# Fitting a minibinder to a mixed surface on a MarR family protein

The site on this MarR family protein posed a problem of mixed chemistry. Nonpolar side chains, which favor burial, lay beside charged and polar groups, which are costly to take out of water without a partner. An 82-residue helical minibinder had to accommodate both.

Target sequence: MASSVPVNGDSAEQSAFVERLGGAMAASGAPPMAARVMARMLISESGAMTSAELADALEVSQPSISGAIRFLAQIGFVSRERVPRTRKERYRISDNVWETVLTLRNDSLDTWKAALQSGIGLYGEDSETGRRLTEAVEFFEFVQEDMRGLIRRWHERRG

Starting binder: SDEDEEKEEKLETFLQAARMIKNGNAGYLADAATKAAVDLVDEDDAEAVMQEVIEESGDGEGDEEFREIMREEYRFQKSKLQ

The predicted pose of the binder on its target:
Amino acid sequence: MASSVPVNGDSAEQSAFVERLGGAMAASGAPPMAARVMARMLISESGAMTSAELADALEVSQPSISGAIRFLAQIGFVSRERVPRTRKERYRISDNVWETVLTLRNDSLDTWKAALQSGIGLYGEDSETGRRLTEAVEFFEFVQEDMRGLIRRWHERRG
Amino acid sequence: SDEDEEKEEKLETFLQAARMIKNGNAGYLADAATKAAVDLVDEDDAEAVMQEVIEESGDGEGDEEFREIMREEYRFQKSKLQ
Repeated sequence: MASSVPVNGDSAEQSAFVERLGGAMAASGAPPMAARVMARMLISESGAMTSAELADALEVSQPSISGAIRFLAQIGFVSRERVPRTRKERYRISDNVWETVLTLRNDSLDTWKAALQSGIGLYGEDSETGRRLTEAVEFFEFVQEDMRGLIRRWHERRG
Repeated sequence: SDEDEEKEEKLETFLQAARMIKNGNAGYLADAATKAAVDLVDEDDAEAVMQEVIEESGDGEGDEEFREIMREEYRFQKSKLQ
């Protein structure tokens, strides 16, 4: 009987995890390859991987990995580190990545507030529609401030 | 040069943000990517990227709406650099 043992470095369970978490991130709007790279790095043994290791694990080209990594680094999810005594670059999930995720989501409410405020200008503050939009802005401001406090408390617990 | 390399990376990040917005994924990651890129993306760069994304789509559907959304996002994030 032919062997069913995988010949690459990832188990079937590792691949399933990557597709499940990567799919959830992509469904939230992340570029699909960036989502897969992030998911794979989260289960790496050391928390860091090279481009070649990621390409092998995900069975894609290194250029595809490089683009995804640059995206993740630009938004602060991943940092670059040097491998001692080599020119190889290794990439690591940022230590505070989950605080970063929440901070980015919280800051993105500014875009919502700007859009709502333009509607208040259009309909007038004293209209029923304007008051409804004003209430939404006030709610987002409340959420943003409370979230900043929550993020600070989490960071302090991690120490 | 390192400056040229950094600008190219920011343009690529901005292109990715534009692609996300064109595909209906205008969420916090598109905002974050735009914000991370705009310090090195001028208005001419932004228009060229928008045109590139439109040309990638192939059929013209929703292009004007995309331009409006992306321009608003670009200008909003650019204004926050002040």

All structures and binding changes described here were computational predictions, not experimental observations. Each mutant was made from, and compared with, the working design, meaning the best binder up to that point. Substitutions were always in the binder, and target residues are marked as such.

## Glu12 to Arg, Ala33 to Gly

Predicted binding was much weaker, and the mutant could not be placed reliably. Glu12, in helix 1, had formed a salt bridge with target Arg70, so reversing its charge probably created repulsion. Glycine removed the methyl that met target Phe71 and may have loosened helix 2.

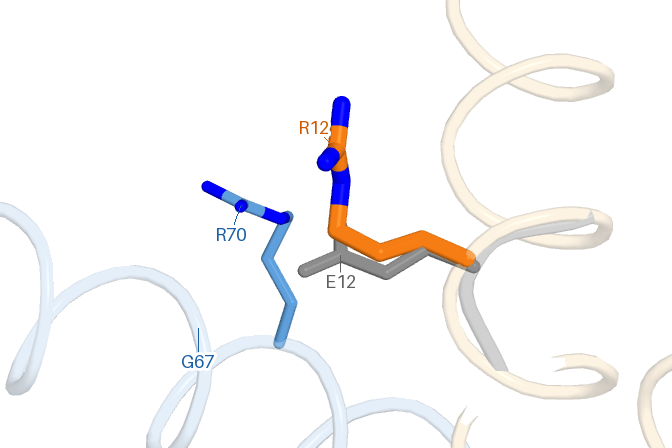
Glu12 to Arg, overlaid on the earlier pose, with the old side chain gray, the new one orange, and target Gly67 and Arg70 blue. Dashes in these pictures mark polar contacts in a single prediction; the text goes by what most predictions agree on, which may be fewer bonds.

## Met20 to Asn, Tyr28 to Glu, Ala33 to Tyr

This mutant was far inferior by the score and had no dependable pose. Met20 had covered target Pro31 and Phe71, while Tyr28 lay against target Val101, Leu104 and Arg105. Polar replacements plausibly suited these largely greasy patches poorly, and Tyr33 may have been crowded.

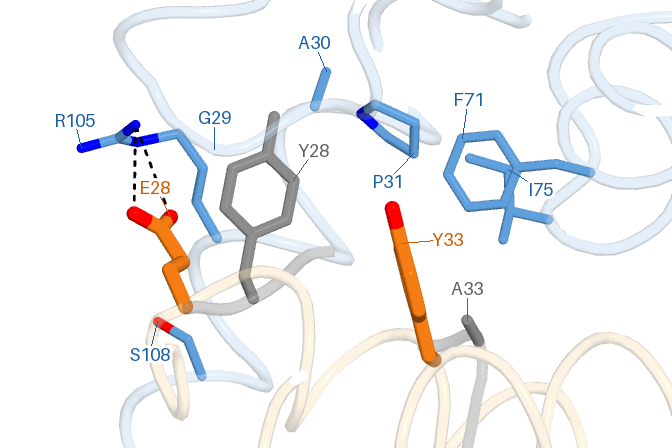
Tyr28 to Glu and Ala33 to Tyr, with target Pro31, Phe71, Ile75 and Arg105.

## Thr13 to Val, Leu40 to Lys

Predicted binding was stronger, and both substitutions entered the working design. Thr13 had touched target Gln74; valine, with a methyl in place of the hydroxyl, also reached target Arg70 and Phe71. Binder Glu9 gained a salt bridge to target Arg80 and binder Gln16 a hydrogen bond to target Gly67, although binder Asp31 lost one to target Ser108. Loop position 40 made no lasting contact, so valine was the likelier contributor, though it was never tried alone.

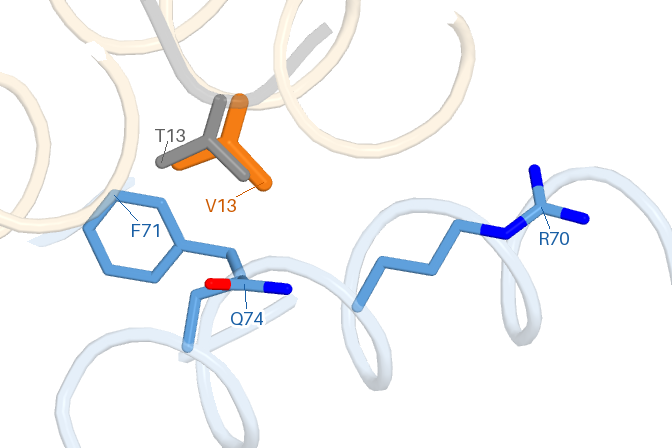
Thr13 to Val, with target Arg70, Phe71 and Gln74.

## Met20 to Trp, Gln77 to Met

The pair was predicted to impair binding severely, leaving the complex uncertain. A rigid indole may not have fitted where flexible Met20 met target Pro31 and Phe71. Gln77, in helix 4, had only grazed target Thr111.

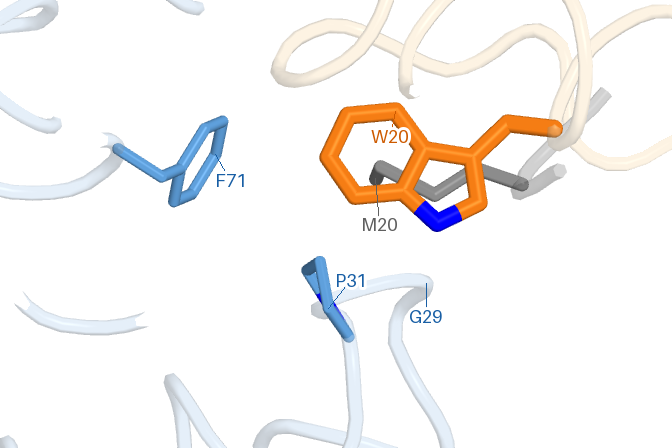
Met20 to Trp, with target Gly29, Pro31 and Phe71.

## Glu9 to Lys, Asp31 to Ala

Here predicted binding was weaker. Lys9 still leaned on target Arg70, but the salt bridges to target Arg70 and Arg80 were gone, leaving like charges together. Ala31 gave up the contact with target Ser108, so either loss could have mattered.

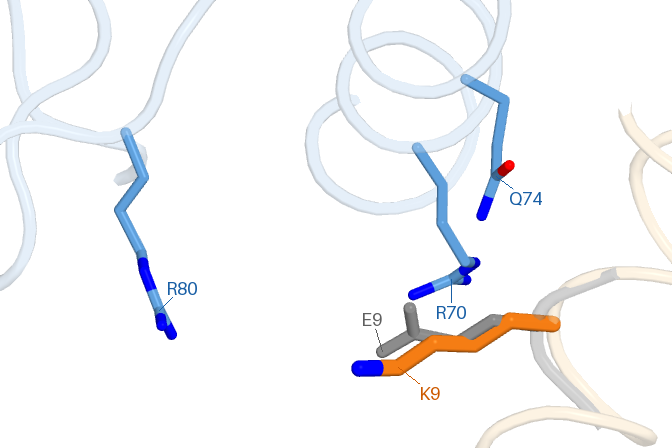
Glu9 to Lys, with target Arg70, Gln74 and Arg80.

## Gln16 to Thr, Ala32 to Pro

By the score, this mutant was far inferior, and no trustworthy pose emerged. Gln16 had touched target Phe71 and hydrogen-bonded to the backbone of target Gly67, probably beyond threonine's reach. Proline, lacking a backbone amide hydrogen, likely distorted helix 2 where Ala32 met target Ile75 and Leu104.

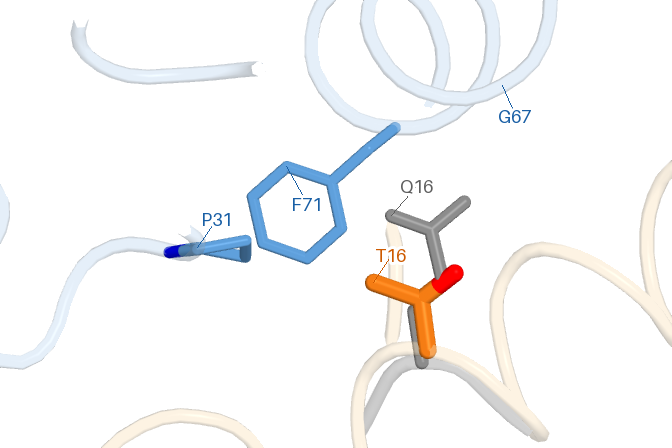
Gln16 to Thr, overlaid on the earlier pose, with target Pro31, Gly67 and Phe71.

## Leu29 to Trp, Ala36 to Asn

Predicted binding became much weaker. Leu29, in helix 2, had rested on target Ala30 and Phe77. Tryptophan kept those contacts, added others including target Met25 and Phe71, and hydrogen-bonded to target Ser28. Asn36, like alanine, touched target Gln74. The contacts did not explain the decline, a reminder that touching more need not mean fitting better.

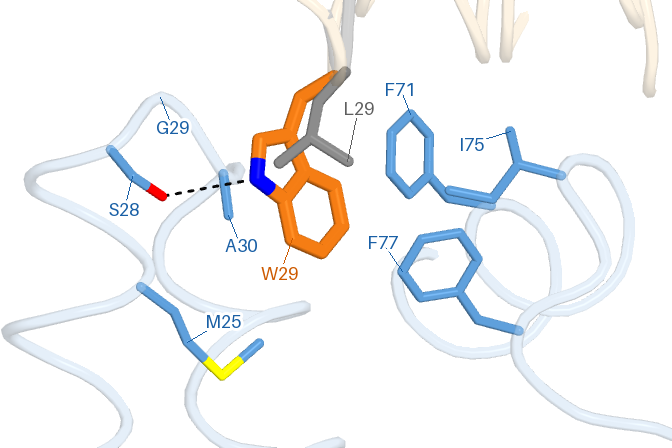
Leu29 to Trp, with target Met25, Ser28, Ala30, Phe71 and Phe77.

## Glu73 to Ile, Phe76 to Tyr

These helix 4 substitutions left predicted binding about the same and were not kept. Position 73 still only brushed target Thr111. Tyr76 retained target Asp110 and Ala114 as neighbors but lost Thr111, and binder Lys80 lost its salt bridge to target Asp110, suggesting a tolerant edge.

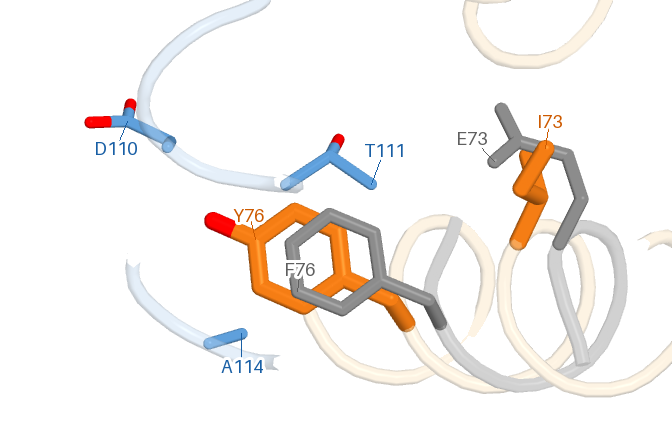
Phe76 to Tyr and Glu73 to Ile, with target Asp110, Thr111 and Ala114.

## Lys10 to Phe, Ala32 to Gly, Ala36 to Asn

Together these were predicted to impair binding greatly, and the binder's placement was unresolved. Lys10 and Ala36 had both contacted target Gln74. Glycine removed the methyl facing target Ile75 and Leu104, possibly leaving a gap and a floppier helix.

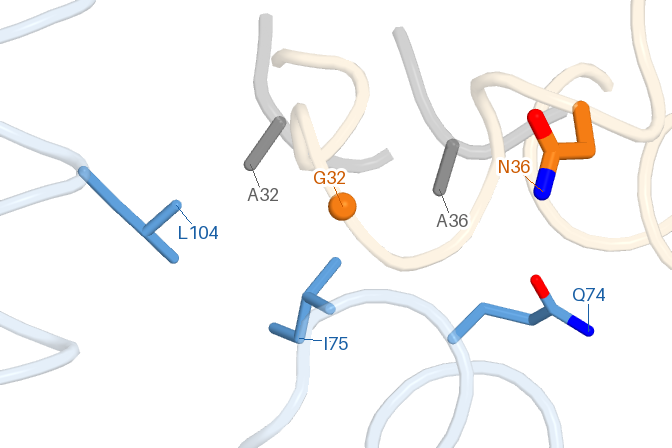
Ala32 to Gly and Ala36 to Asn, overlaid on the earlier pose, with target Gln74, Ile75 and Leu104.

## Gln16 to Met, Phe76 to Val

This mutant was superior by the score and became the working design. Met16 exchanged the hydrogen bond to target Gly67 for contact with target Pro31, while staying on target Phe71. A flexible, nonpolar chain plausibly suited those two rings. Val76 largely withdrew from the target and binder Val13 lost some packing, but binder Lys35 regained a salt bridge to target Asp107.

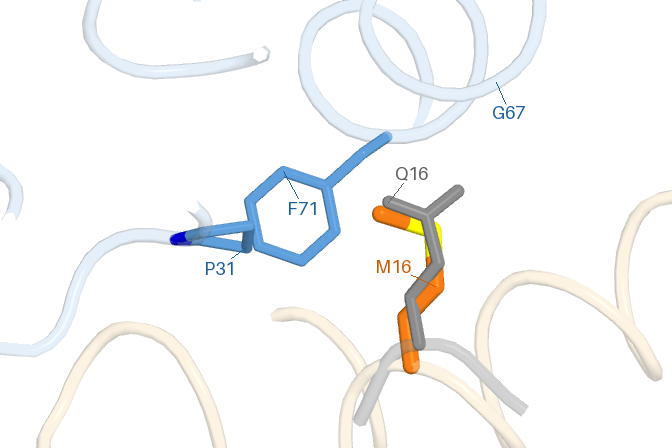
Gln16 to Met, with target Pro31, Gly67 and Phe71.

## Glu65 to Ala, Glu73 to Met

Predicted binding was essentially unchanged, so neither was retained. Position 65 had no persistent partner. Glu73 had by now formed a hydrogen bond to target Thr111, which methionine lost, while binder Val76 gained contact with that threonine.

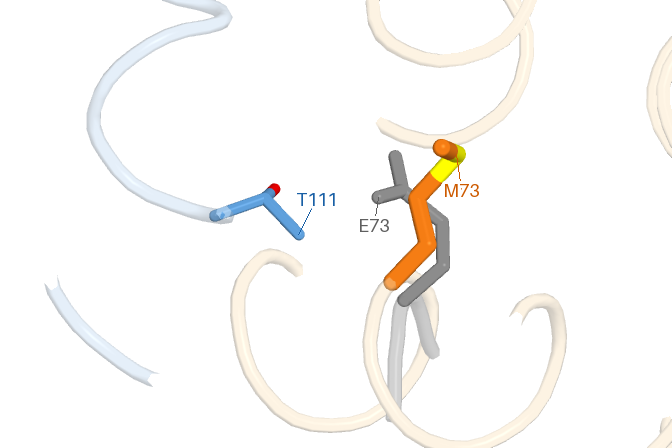
Glu73 to Met, with target Thr111.

## Glu9 to Asp, Glu12 to Leu, Ala36 to Asp

Much weaker predicted binding followed, without a credible pose. Leucine could not replace Glu12's salt bridge to target Arg70, and the shorter Asp9 may have fallen short of target Arg80. Asp36 put a charge where a methyl had met target Gln74.

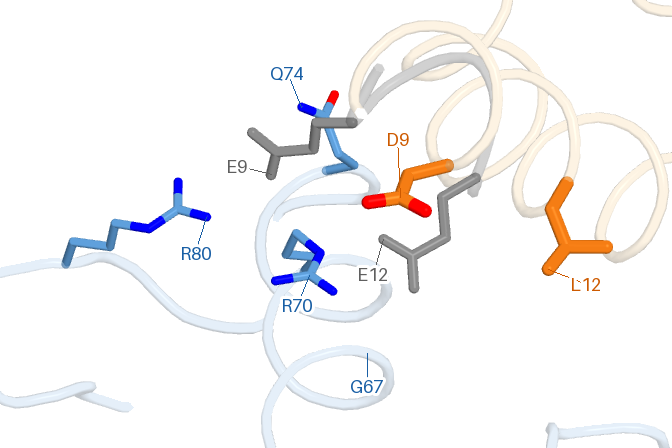
Glu9 to Asp and Glu12 to Leu, overlaid on the earlier pose, with target Arg70, Gln74 and Arg80.

## Val13 to Ser, Tyr28 to Phe

The result was far inferior by the score. Ser13 still touched target Gln74, and Phe28 still met target Val101, Leu104 and Arg105, though binder Glu9 no longer lay against target Arg70. Valine's bulk or tyrosine's hydroxyl may have mattered, but the contacts hardly accounted for so large a drop.

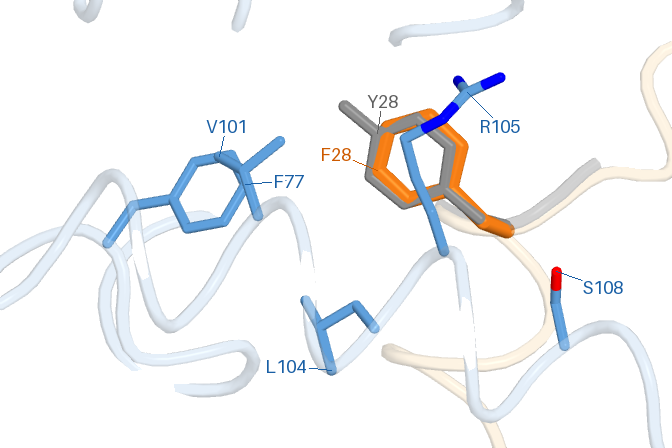
Tyr28 to Phe, with target Val101, Leu104 and Arg105.

## Asn25 to Gln, Ala33 to Trp

This combination was predicted to impair binding. Loop residue Gln25 added a hydrogen bond to the backbone of target Gly29. Trp33 added one to the backbone of target Phe71 and spread onto target Pro31 and Ile75. However, binder Met20 left target Phe71 and binder Glu9 lost target Arg80, suggesting that the large ring displaced existing interactions.

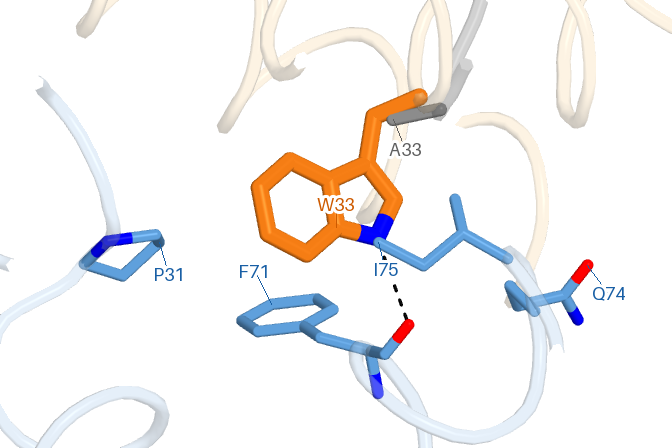
Ala33 to Trp, with target Pro31, Phe71, Gln74 and Ile75.

## Ala37 to Thr, Gln51 to Glu, Glu72 to Asp

The three were predicted to improve binding, and all were carried forward. Thr37, in helix 2, reached target Gln74 where alanine had not, and binder Val13 recovered target Arg70 and Phe71. Neither Glu51 nor Asp72 held a contact. The added packing was a plausible cause, although no substitution was isolated.

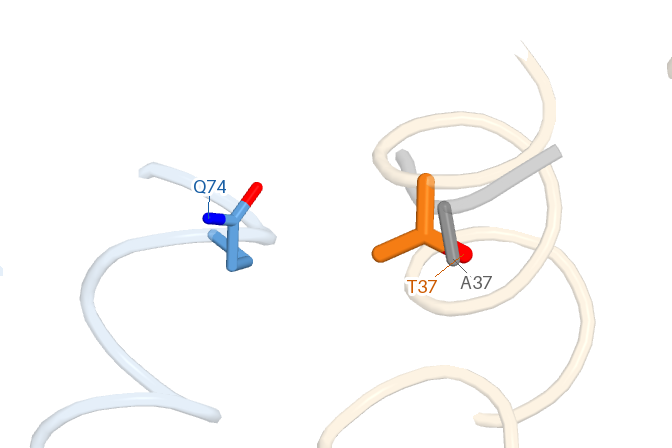
Ala37 to Thr, with target Gln74.

## Glu3 to Asp, Glu8 to Ala, Glu73 to Met

This mutant was comparable by the score and was set aside. Positions 3 and 8, in helix 1, lay off the interface. Met73 again lost the hydrogen bond to target Thr111, and binder Thr37 slipped off target Gln74, so neither contact appeared essential.

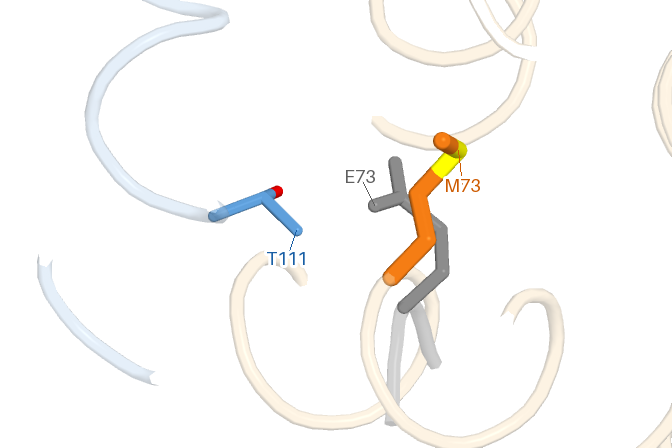
Glu73 to Met, with target Thr111.

## Ala32 to Met, Ala36 to Thr

Predicted binding was far weaker. Met32 kept alanine's neighbors, target Ile75 and Leu104, and Thr36 added hydrogen bonds with target Gln74. Yet binder Lys35 and Lys80 lost their salt bridges to target Asp107 and Asp110, respectively. Perhaps the larger side chains wedged the surfaces apart.

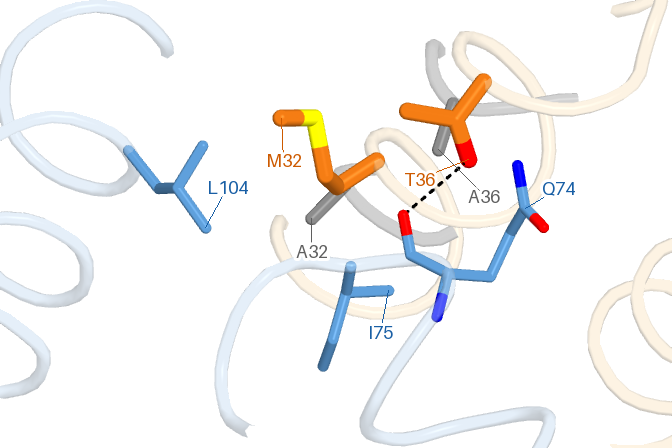
Ala32 to Met and Ala36 to Thr, with target Gln74, Ile75 and Leu104.

## Thr34 to Ile, Glu64 to Asp

Predicted binding held about level, and the working design stood. Neither position 34 in helix 2 nor position 64 in helix 4 engaged the target steadily, before or after.

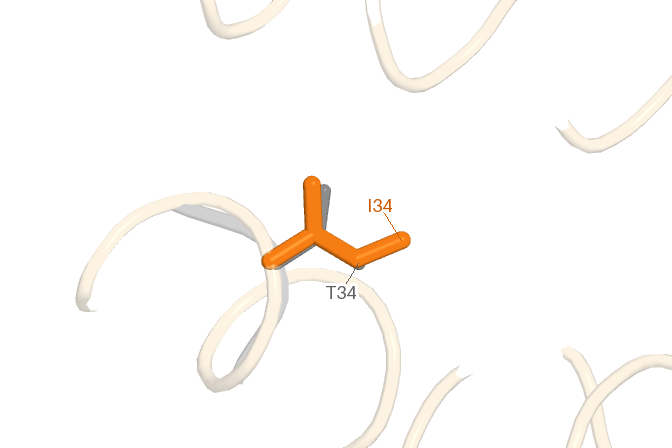
Thr34 to Ile, with no target residue near enough to be drawn.

## The final design

The best design came from the mutant that introduced Ala37 to Thr, Gln51 to Glu and Glu72 to Asp. It also carried Thr13 to Val, Leu40 to Lys, Gln16 to Met and Phe76 to Val. Its predicted binding was far stronger than the starting binder's, and its interface was modelled with confidence.

Final binder: SDEDEEKEEKLEVFLMAARMIKNGNAGYLADAATKATVDKVDEDDAEAVMEEVIEESGDGEGDEEFREIMRDEYRVQKSKLQ

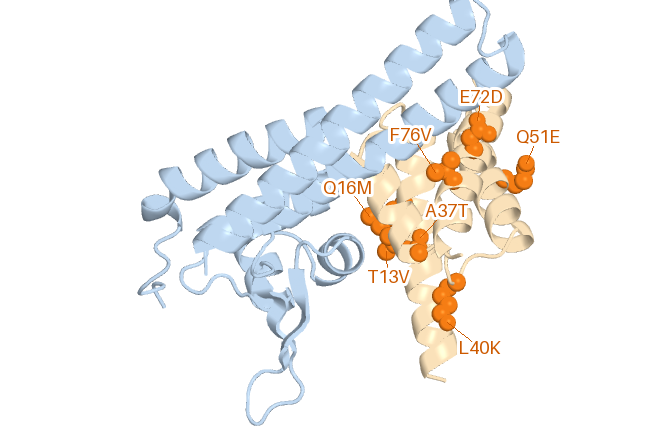
The final complex, with the target pale blue, the binder pale orange, and side chains that differ from the start as orange spheres.

## What this target wants from a binder

The predictions favored moderately sized nonpolar side chains around target Pro31 and Phe71, supplied by binder Val13, Met16 and Met20. In helix 2, they favored Tyr28 against target Leu104 and Arg105, Leu29 against target Ala30 and Phe77, and small alanines at binder positions 32, 33 and 36, with room for threonine at 37.

Around this center, the favored designs paired opposite charges: binder Glu9 and Glu12 with target Arg80 and Arg70, and binder Lys35 and Lys80 with target Asp107 and Asp110. Binder positions 73 and 76 were more forgiving.

The predictions disfavored mutants that put positive charge beside the target arginines, bulky rings at binder positions 20, 29 or 33, or glycine or proline in helix 2, as well as every mutant that replaced Ala32 or Ala36. Extra contacts and hydrogen bonds did not guarantee stronger predicted binding. Because substitutions always came in groups, each single-position preference remains an inference.